Design review of a nanobody against a Rhizobium phage tail assembly protein

The target was a phage tail assembly protein from Rhizobium, possibly a single domain of it.

Target sequence: MTEVVRLTLSKPVTHNEIAYSDLTFREATVGDFMAGDQFKGEISQNVAVLSAISDVPIPAFKKICAADYRRILDATKDILGNA

Starting nanobody, numbered sequentially along the chain like the target: QVQLQESGGGLVQAGGSLRLSCAASGSIYSLLGGGWYRQAPGKEREFVAGITKKGGTKYADSVKGRFTISRDNAKNTVYLQMNSLKPEDTAVYYCAVWVLEPVPGNPNRLRMKLYWGQGTQVTVSS

Computed backbone of the complex, before any changes:
């Protein structure tokens, strides 16, 4: 069973007329981390990985406010490191 | 902060073996994953192998069956065992590790950060 983390954004975002509010994050694979390896800069690298494990497109993920982004990092810490 | 210590490269004859190590030290909550890329002269950097904390692995087709990636969670270290080395394996090998670490000045918060090694030369002579 794949462990998941669910999180509802305090400020939903919209991209291509799709609203993103209730997010689900799965455990990362090597391929998911590879998505981040291609970027320079901490934020771009992190967004690439989190986008890959949540099915939220990078442009939508970039619209997430700073407070919600910090909530996502705190909520996913264990499933990113869970083995 | 986190520092990487790479080791294990060098010169070896074709058919030989080397074991690369990439050890992360510092304030680390968790080593999320790690792996190697390599870059030969005049070539693009390419993925070699990776491993997650959960133990999932991925290998480039050119190294499957010859290279084995592993990790030691207690030492925050990733290893690449390279067997049956070929001249085409000659490259600079760069480790890349993802760590979950405390935010400086706010240890109640964690951040996910990617660290790259300085590179380790592997040379395989025929």
């Amino acid at each position: 069973m794949t462990e998941v983390v669910r999180l509802t954004l305090s400020k939903p975002v919209t991209h291509n007329e799709i609203a993103y509010s209730d997010l689900t994050f799965r455990e990362a694979t090597v391929g998911d981390f590879m998505a981040g390896d291609q970027f320079k800069g901490e934020i771009s690298q992190n967004v690439a990985v989190l986008s890959a494990i949540s099915d939220v497109p990078i442009p939508a993920f970039k619209k997430i406010c700073a407070a919600d982004y910090r909530r996502i990092l705190d909520a996913t810490k264990d499933i990113l490191g869970n083995a | 902060q986190v520092q990487l210590q790479e080791s294990g490269g060098g010169l070896v004859q074709a058919g030989g073996s080397l074991r690369l190590s990439c050890a992360a030290s510092g304030s680390i909550y968790s080593l999320l994953g790690g792996g190697w890329y390599r870059q030969a002269p005049g070539k693009e950097r390419e993925f070699v192998a990776g491993i997650t904390k959960k133990g999932g692995t991925k290998y480039a087709d050119s190294v499957k069956g010859r290279f084995t990636i592993s990790r030691d969670n207690a030492k925050n270290t990733v290893y690449l065992q390279m067997n049956s080395l070929k001249p085409e394996d000659t490259a600079v090998y760069y480790c890349a590790v993802w760590v979950l670490e405390p935010v400086p000045g706010n240890p109640n918060r964690l951040r996910m950060k990617l660290y790259w090694g300085q590179g380790t030369q592997v040379t395989v002579s025929s």

All structures and statements about binding here came from computation, not experiment.

The first mutant, Gly50Tyr/Trp98Val, made the modelled interaction much weaker than in the starting design, which remained the template. In CDR3, Trp98 had lain against target Phe33, Gly36, Gln45 and Val49 and hydrogen-bonded to Asp37, while Gly50 in CDR2 just grazed target Val30. Valine can supply neither the broad ring nor its hydrogen bond, and tyrosine adds considerable bulk. The mutant had no reliable pose, and either change could have been responsible.

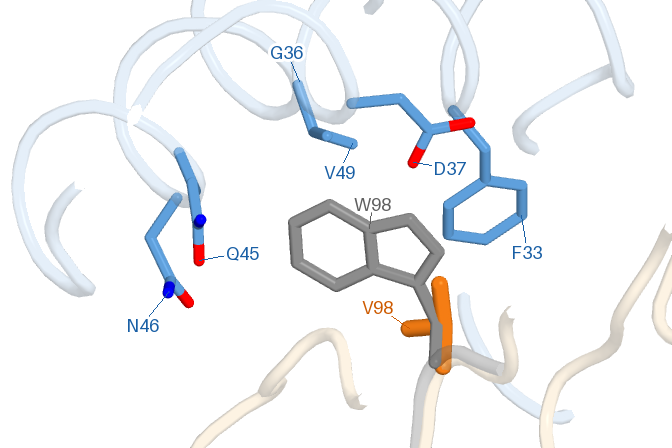
Trp98Val overlaid on the template's pose near target Phe33, Asp37 and Val49, with the old side chain gray, the new one orange and target residues blue. In every panel, a dashed line is a polar contact in that particular model; the description keeps to bonds found in a majority of the models.

Ser30Leu/Gly50Arg also gave a far weaker modelled interaction. Binder Ser30, in CDR1, had been at the fringe of the interface, only brushing target Gly81. No placement of the mutant was trustworthy, but a second large residue in place of Gly50 raised the possibility that this position had little room.

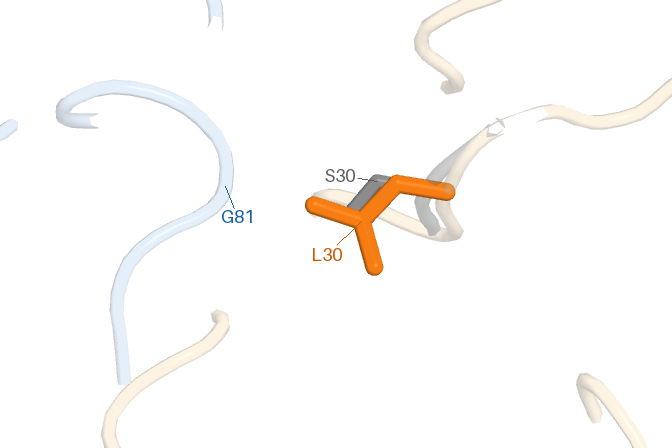
Ser30Leu overlaid on the template's pose beside target Gly81.

With Thr52Ile/Leu110Phe, the modelled interaction became stronger, and this mutant became the template. Ile52 in CDR2 kept threonine's contacts with target Thr29, Val30 and Phe33, offering a fully nonpolar side chain to a largely hydrophobic patch. In CDR3, Leu110 had scarcely reached target Leu73, Asp74 and Lys77, whereas Phe110 rested against them. Both changes plausibly improved packing, though their contributions were not separated.

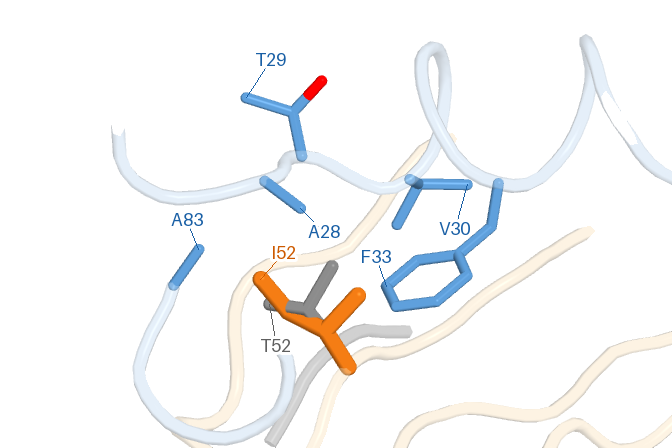
Thr52Ile among target Thr29, Val30 and Phe33.

The single change Lys58Phe weakened the modelled interaction sharply. Lys58, in CDR2, had lain across target Val30 and Met34. These hydrophobic neighbours might seem to suit phenylalanine, yet the mutant could not be placed with confidence. Lysine's flexible hydrocarbon stem probably covered them, with its charge left in water, in a way that a rigid ring could not.

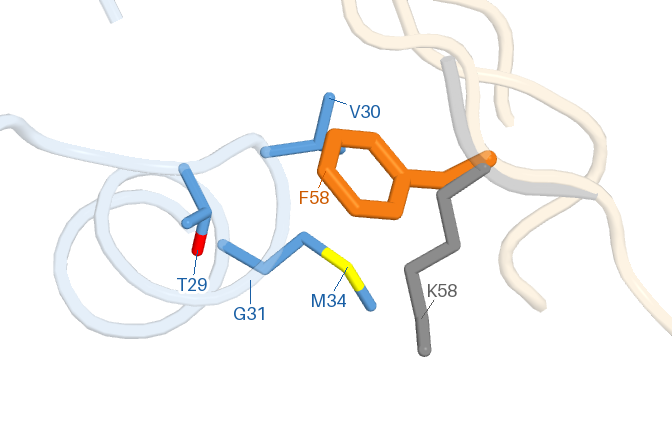
Lys58Phe overlaid on the template's pose near target Val30 and Met34.

Gly50His left the modelled interaction far weaker, with no dependable pose. This time the loss of the glycine beside target Val30 was tested alone. Together with the tyrosine and arginine mutants, it suggested that the site lacked space for a large side chain or needed glycine's backbone freedom.

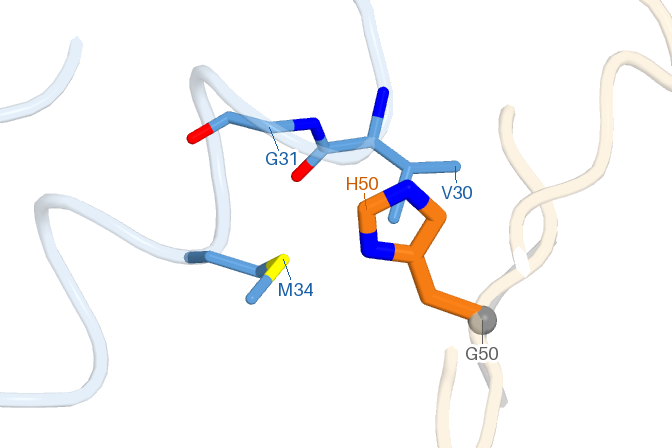
Gly50His overlaid on the template's pose near target Val30, Gly31 and Met34.

Tyr29His/Leu114Phe strengthened the modelled interaction, and both changes entered the template. Binder position 29, in CDR1, made no consistent target contact with either residue. In CDR3, Leu114 had touched only target Gln45, but Phe114 spread over Gly36, Gln45 and Val49. Binder Trp98 gave up those same contacts and settled against target Asp37, while binder Met112 reached target Leu50 and binder Lys113 reached target Glu42. A flat ring suits the exposed helix surface at a glycine, making Phe114 the likelier contributor, although an indirect effect of His29 was not excluded.

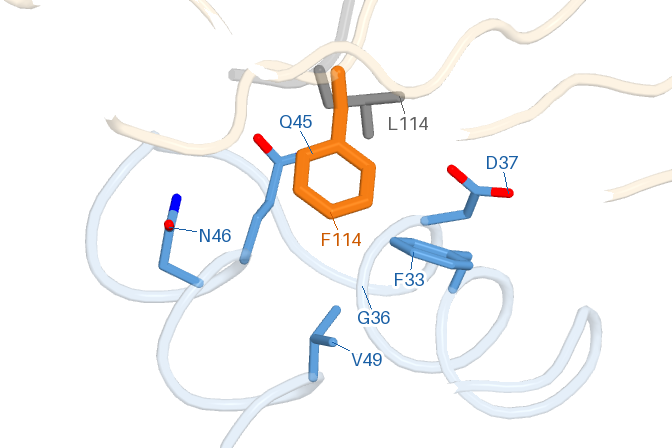
Leu114Phe beside target Gly36, Gln45 and Val49.

For Leu100Phe/Phe110Tyr, the modelled interaction was much weaker. Both CDR3 residues had leaned on target Lys77 in the template, and the mutant had no credible pose. An extra ring and a hydroxyl may have crowded the space around that lysine, but the changes could not be judged individually.

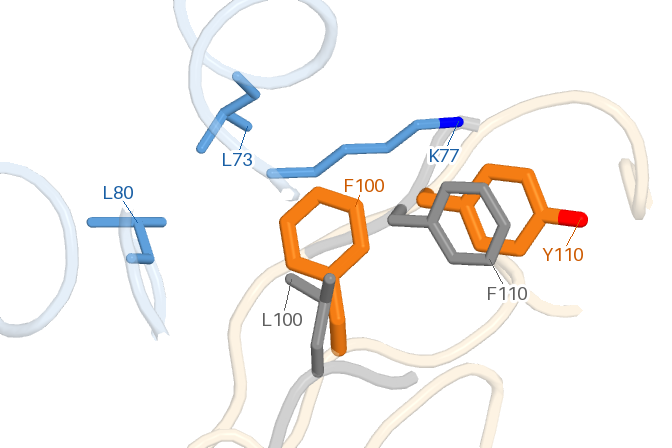
Leu100Phe and Phe110Tyr near target Leu73, Lys77 and Leu80.

Leu32Phe/Leu100Glu likewise brought a steep weakening of the modelled interaction. Leu32 in CDR1 had fitted against target Phe33 and Leu80. Glutamate at binder position 100 could in principle have paired with target Lys77, but no reliable pose emerged to show this. Crowding at position 32 and the cost of burying a charge were both possible explanations.

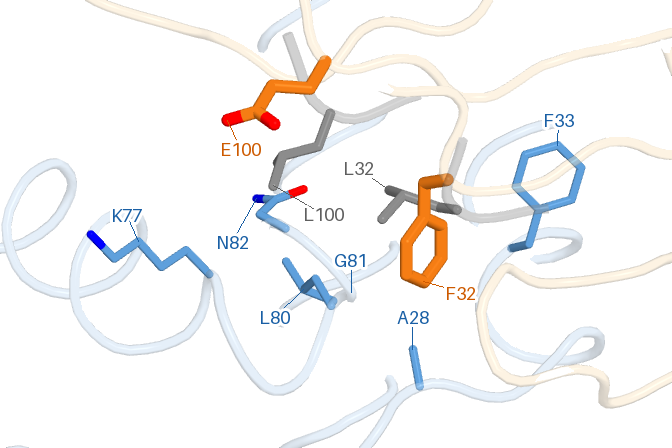
Leu32Phe and Leu100Glu near target Phe33, Lys77 and Leu80.

The modelled interaction was far weaker with Trp98Tyr/Arg111Tyr. In the template's CDR3, Trp98 contacted target Val30, Phe33 and Asp37, hydrogen-bonding to the last, and Arg111 formed a salt bridge with target Glu42. Tyrosine puts its hydrogen-bond donor in a different place from tryptophan and cannot replace arginine's charge. The pose became uncertain, perhaps because both polar anchors were disturbed together.

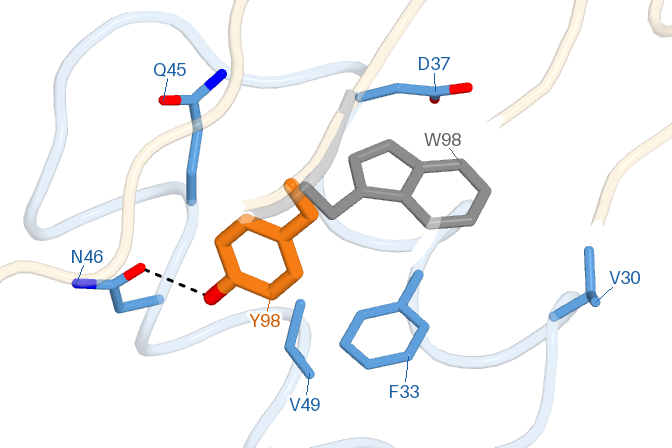
Trp98Tyr near target Val30, Phe33 and Asp37.

Lys54Asp/Phe114Ser weakened the modelled interaction greatly and yielded no convincing pose. Lys54 in CDR2 had touched target Ala83 and formed a salt bridge with target Glu27, which aspartate would be expected to repel. Serine at binder position 114 was also too small to cover target Gly36, Gln45 and Val49. Either loss might have sufficed.

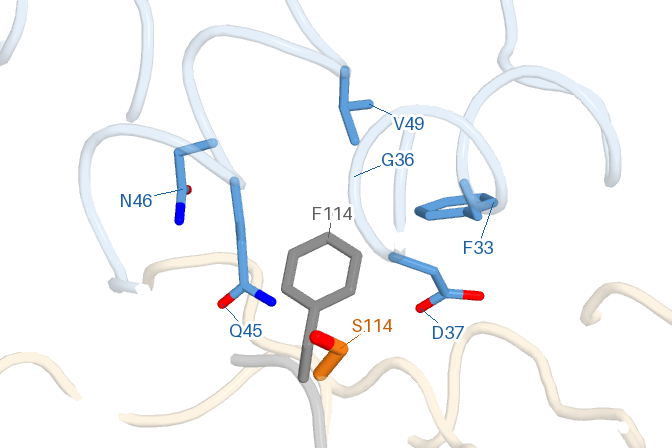
Phe114Ser overlaid on the template's pose near target Gly36, Gln45 and Val49.

Under Ile52Leu/Leu100Phe, the modelled interaction got weaker. Leu52 still met target Thr29, Val30 and Phe33, and Phe100 still met target Lys77. Elsewhere, binder Phe110 lost Lys77 and binder Lys53 no longer rested on target Gly81, although binder Phe114 gained target Phe33. Phe100 may have displaced its neighbour from the lysine, or leucine's different branching may have shifted CDR2. Since a pose survived here, Leu100Phe alone probably did not explain its disappearance alongside Phe110Tyr.

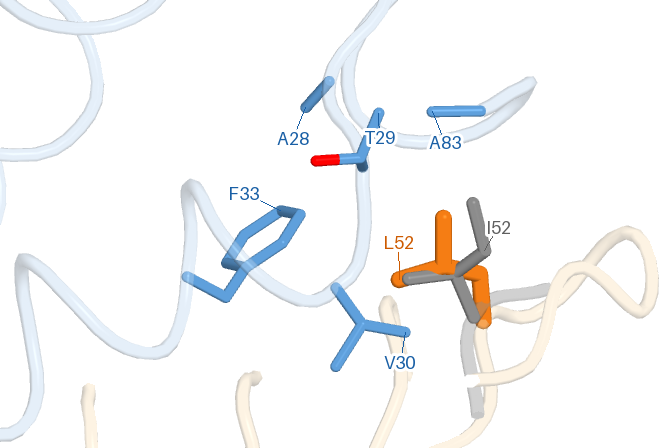
Ile52Leu among target Thr29, Val30 and Phe33.

Gly50Pro/Phe114Ser produced a much weaker modelled interaction, without a trustworthy pose. The mutant again lacked the ring over target Gly36, Gln45 and Val49, and proline would restrict the binder's backbone near target Val30. As Phe114Ser was never tested alone, its share of the loss remained uncertain.

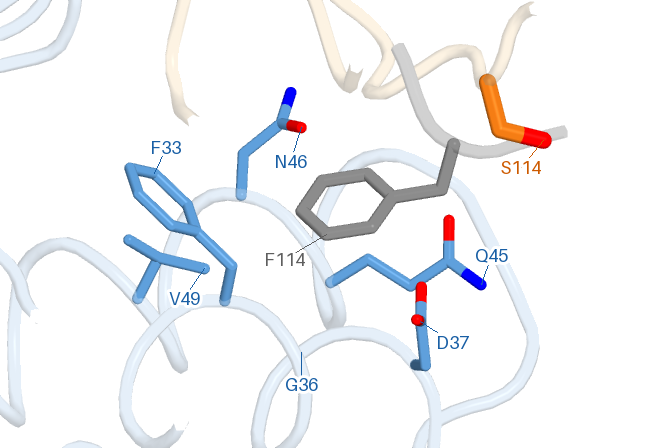
Phe114Ser near target Gly36, Gln45 and Val49.

Arg109Gln/Met112Phe, both in CDR3, made the modelled interaction far weaker. Arg109 had sat against target Arg70, an unfavorable pairing of like charges, and Gln109 hardly reached it. Phe112 retained methionine's backbone hydrogen bond to target Asn46 and its packing with Asn46, Val49, Leu50 and Leu80, while binder Phe114 added target Phe33 and Asp37. These contacts did not explain the loss. One possibility was that flexible methionine fitted this hydrophobic site better than a ring.

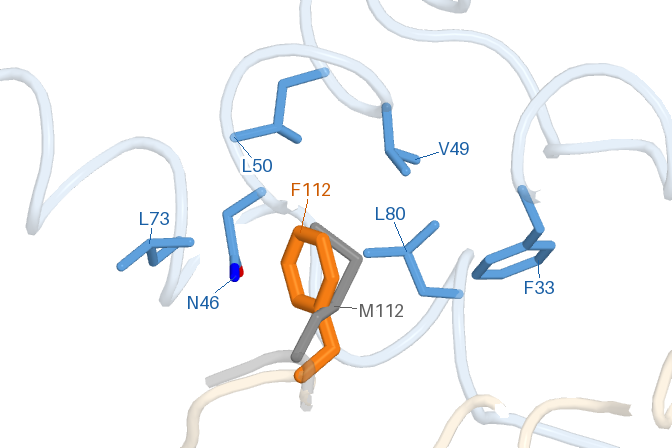
Met112Phe among target Asn46, Val49, Leu50 and Leu80.

With Ile52Pro/Lys53Leu, the modelled interaction weakened severely, and the binder had no well-defined placement. Lys53 had hydrogen-bonded to the backbone of target Gly81, which a leucine side chain cannot do. Proline may also have reshaped CDR2 where Ile52 met target Thr29, Val30 and Phe33.

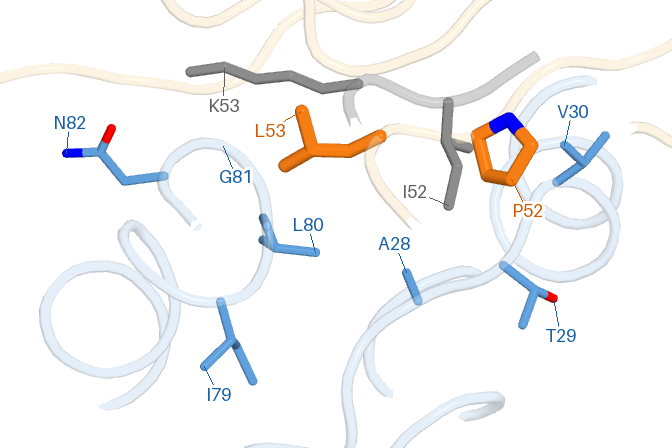
Ile52Pro and Lys53Leu overlaid on the template's pose near target Thr29, Val30 and Gly81.

Trp98Asn/Arg109Asn gave a much weaker modelled interaction as well. Asn109 removed the positive charge that had faced target Arg70, but Asn98 offered little of tryptophan's surface for target Val30 and Phe33. No pose was reliable. The result agreed with the other Trp98 mutants, although each had carried a second change.

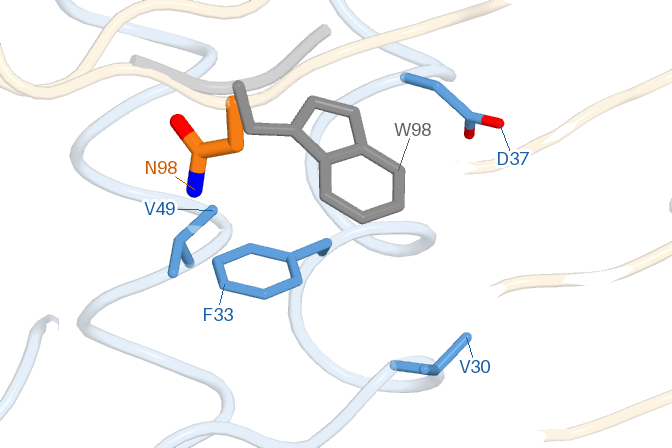
Trp98Asn near target Val30, Phe33 and Asp37.

The modelled interaction became far weaker with Leu100Met/Phe114Trp. Met100 stayed on target Lys77. Trp114 covered target Gly36, Gln45 and Val49, extended to Phe33 and hydrogen-bonded to Asp37, but binder Trp98 lost both its hydrogen bond and its packing with that aspartate. The tryptophans appeared to compete, so the new bond merely replaced an existing one. A contribution from Met100 could not be ruled out.

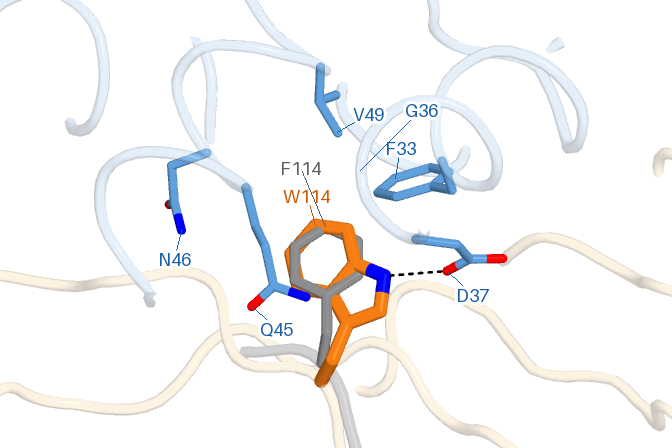
Phe114Trp beside target Phe33, Gly36, Asp37 and Val49.

Arg109Tyr made the modelled interaction stronger and was carried into the template. Where arginine had pressed against target Arg70, tyrosine lay against target Asp74. Binder Met112 gained target Phe33, and binder Leu100 lost target Lys77. Relief of charge repulsion together with new ring packing was the likely reason. Glutamine and asparagine had also removed the charge, but they lacked a ring and came with other changes that could have masked a benefit.

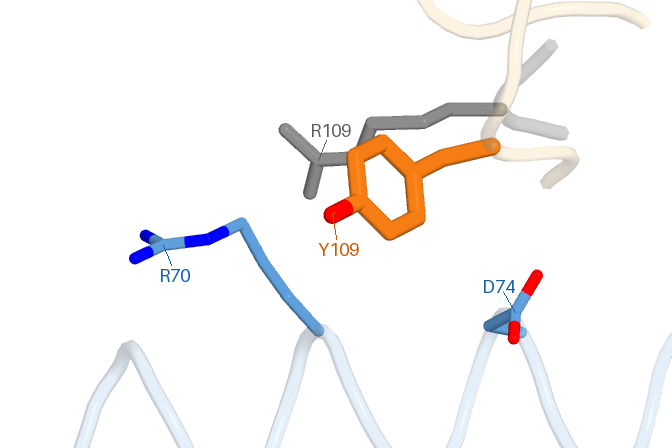
Arg109Tyr near target Arg70 and Asp74.

The best design overall was this mutant, carrying Tyr29His/Thr52Ile/Arg109Tyr/Leu110Phe/Leu114Phe. Its modelled interaction was far stronger than that of the starting design, although confidence in the predicted interface was only moderate.

Final sequence: QVQLQESGGGLVQAGGSLRLSCAASGSIHSLLGGGWYRQAPGKEREFVAGIIKKGGTKYADSVKGRFTISRDNAKNTVYLQMNSLKPEDTAVYYCAVWVLEPVPGNPNYFRMKFYWGQGTQVTVSS

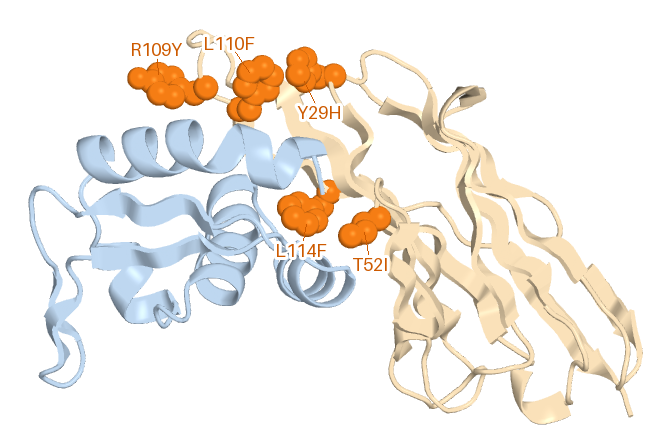
The whole final complex, with the target pale blue, the binder pale orange and the side chains that differ from the start as orange spheres.

The predictions favored a closely fitted hydrophobic core on target Val30, Phe33, Met34, Val49, Leu50 and Leu80. On the binder, this came from Leu32, framework Phe47, Ile52, the stem of Lys58, Trp98 and Met112. The favored designs extended it with aromatic rings: Phe114 over target Gly36, Gln45 and Val49, Phe110 on target Lys77, and Tyr109 on target Asp74. They also kept their polar anchors. Target Asp37 took hydrogen bonds from binder Trp98 and framework Tyr37, with framework Trp116 alongside, and target Asn46 bonded to the backbone of binder Met112. Target Glu27 and Glu42 paired with the positive side chains of binder Lys54 and Arg111.

The clearest things to avoid, on the evidence of single changes, were histidine in place of Gly50, phenylalanine in place of Lys58, and arginine at position 109 facing target Arg70. Paired changes argued more tentatively against any other replacement of Gly50, replacing Trp98, Leu100 or Met112, giving up either salt bridge, and making position 114 as small as serine or as large as tryptophan. Overall, the predictions favored added packing where a binder side chain had fallen short of the target or faced a like charge, provided the core's anchors stayed in place.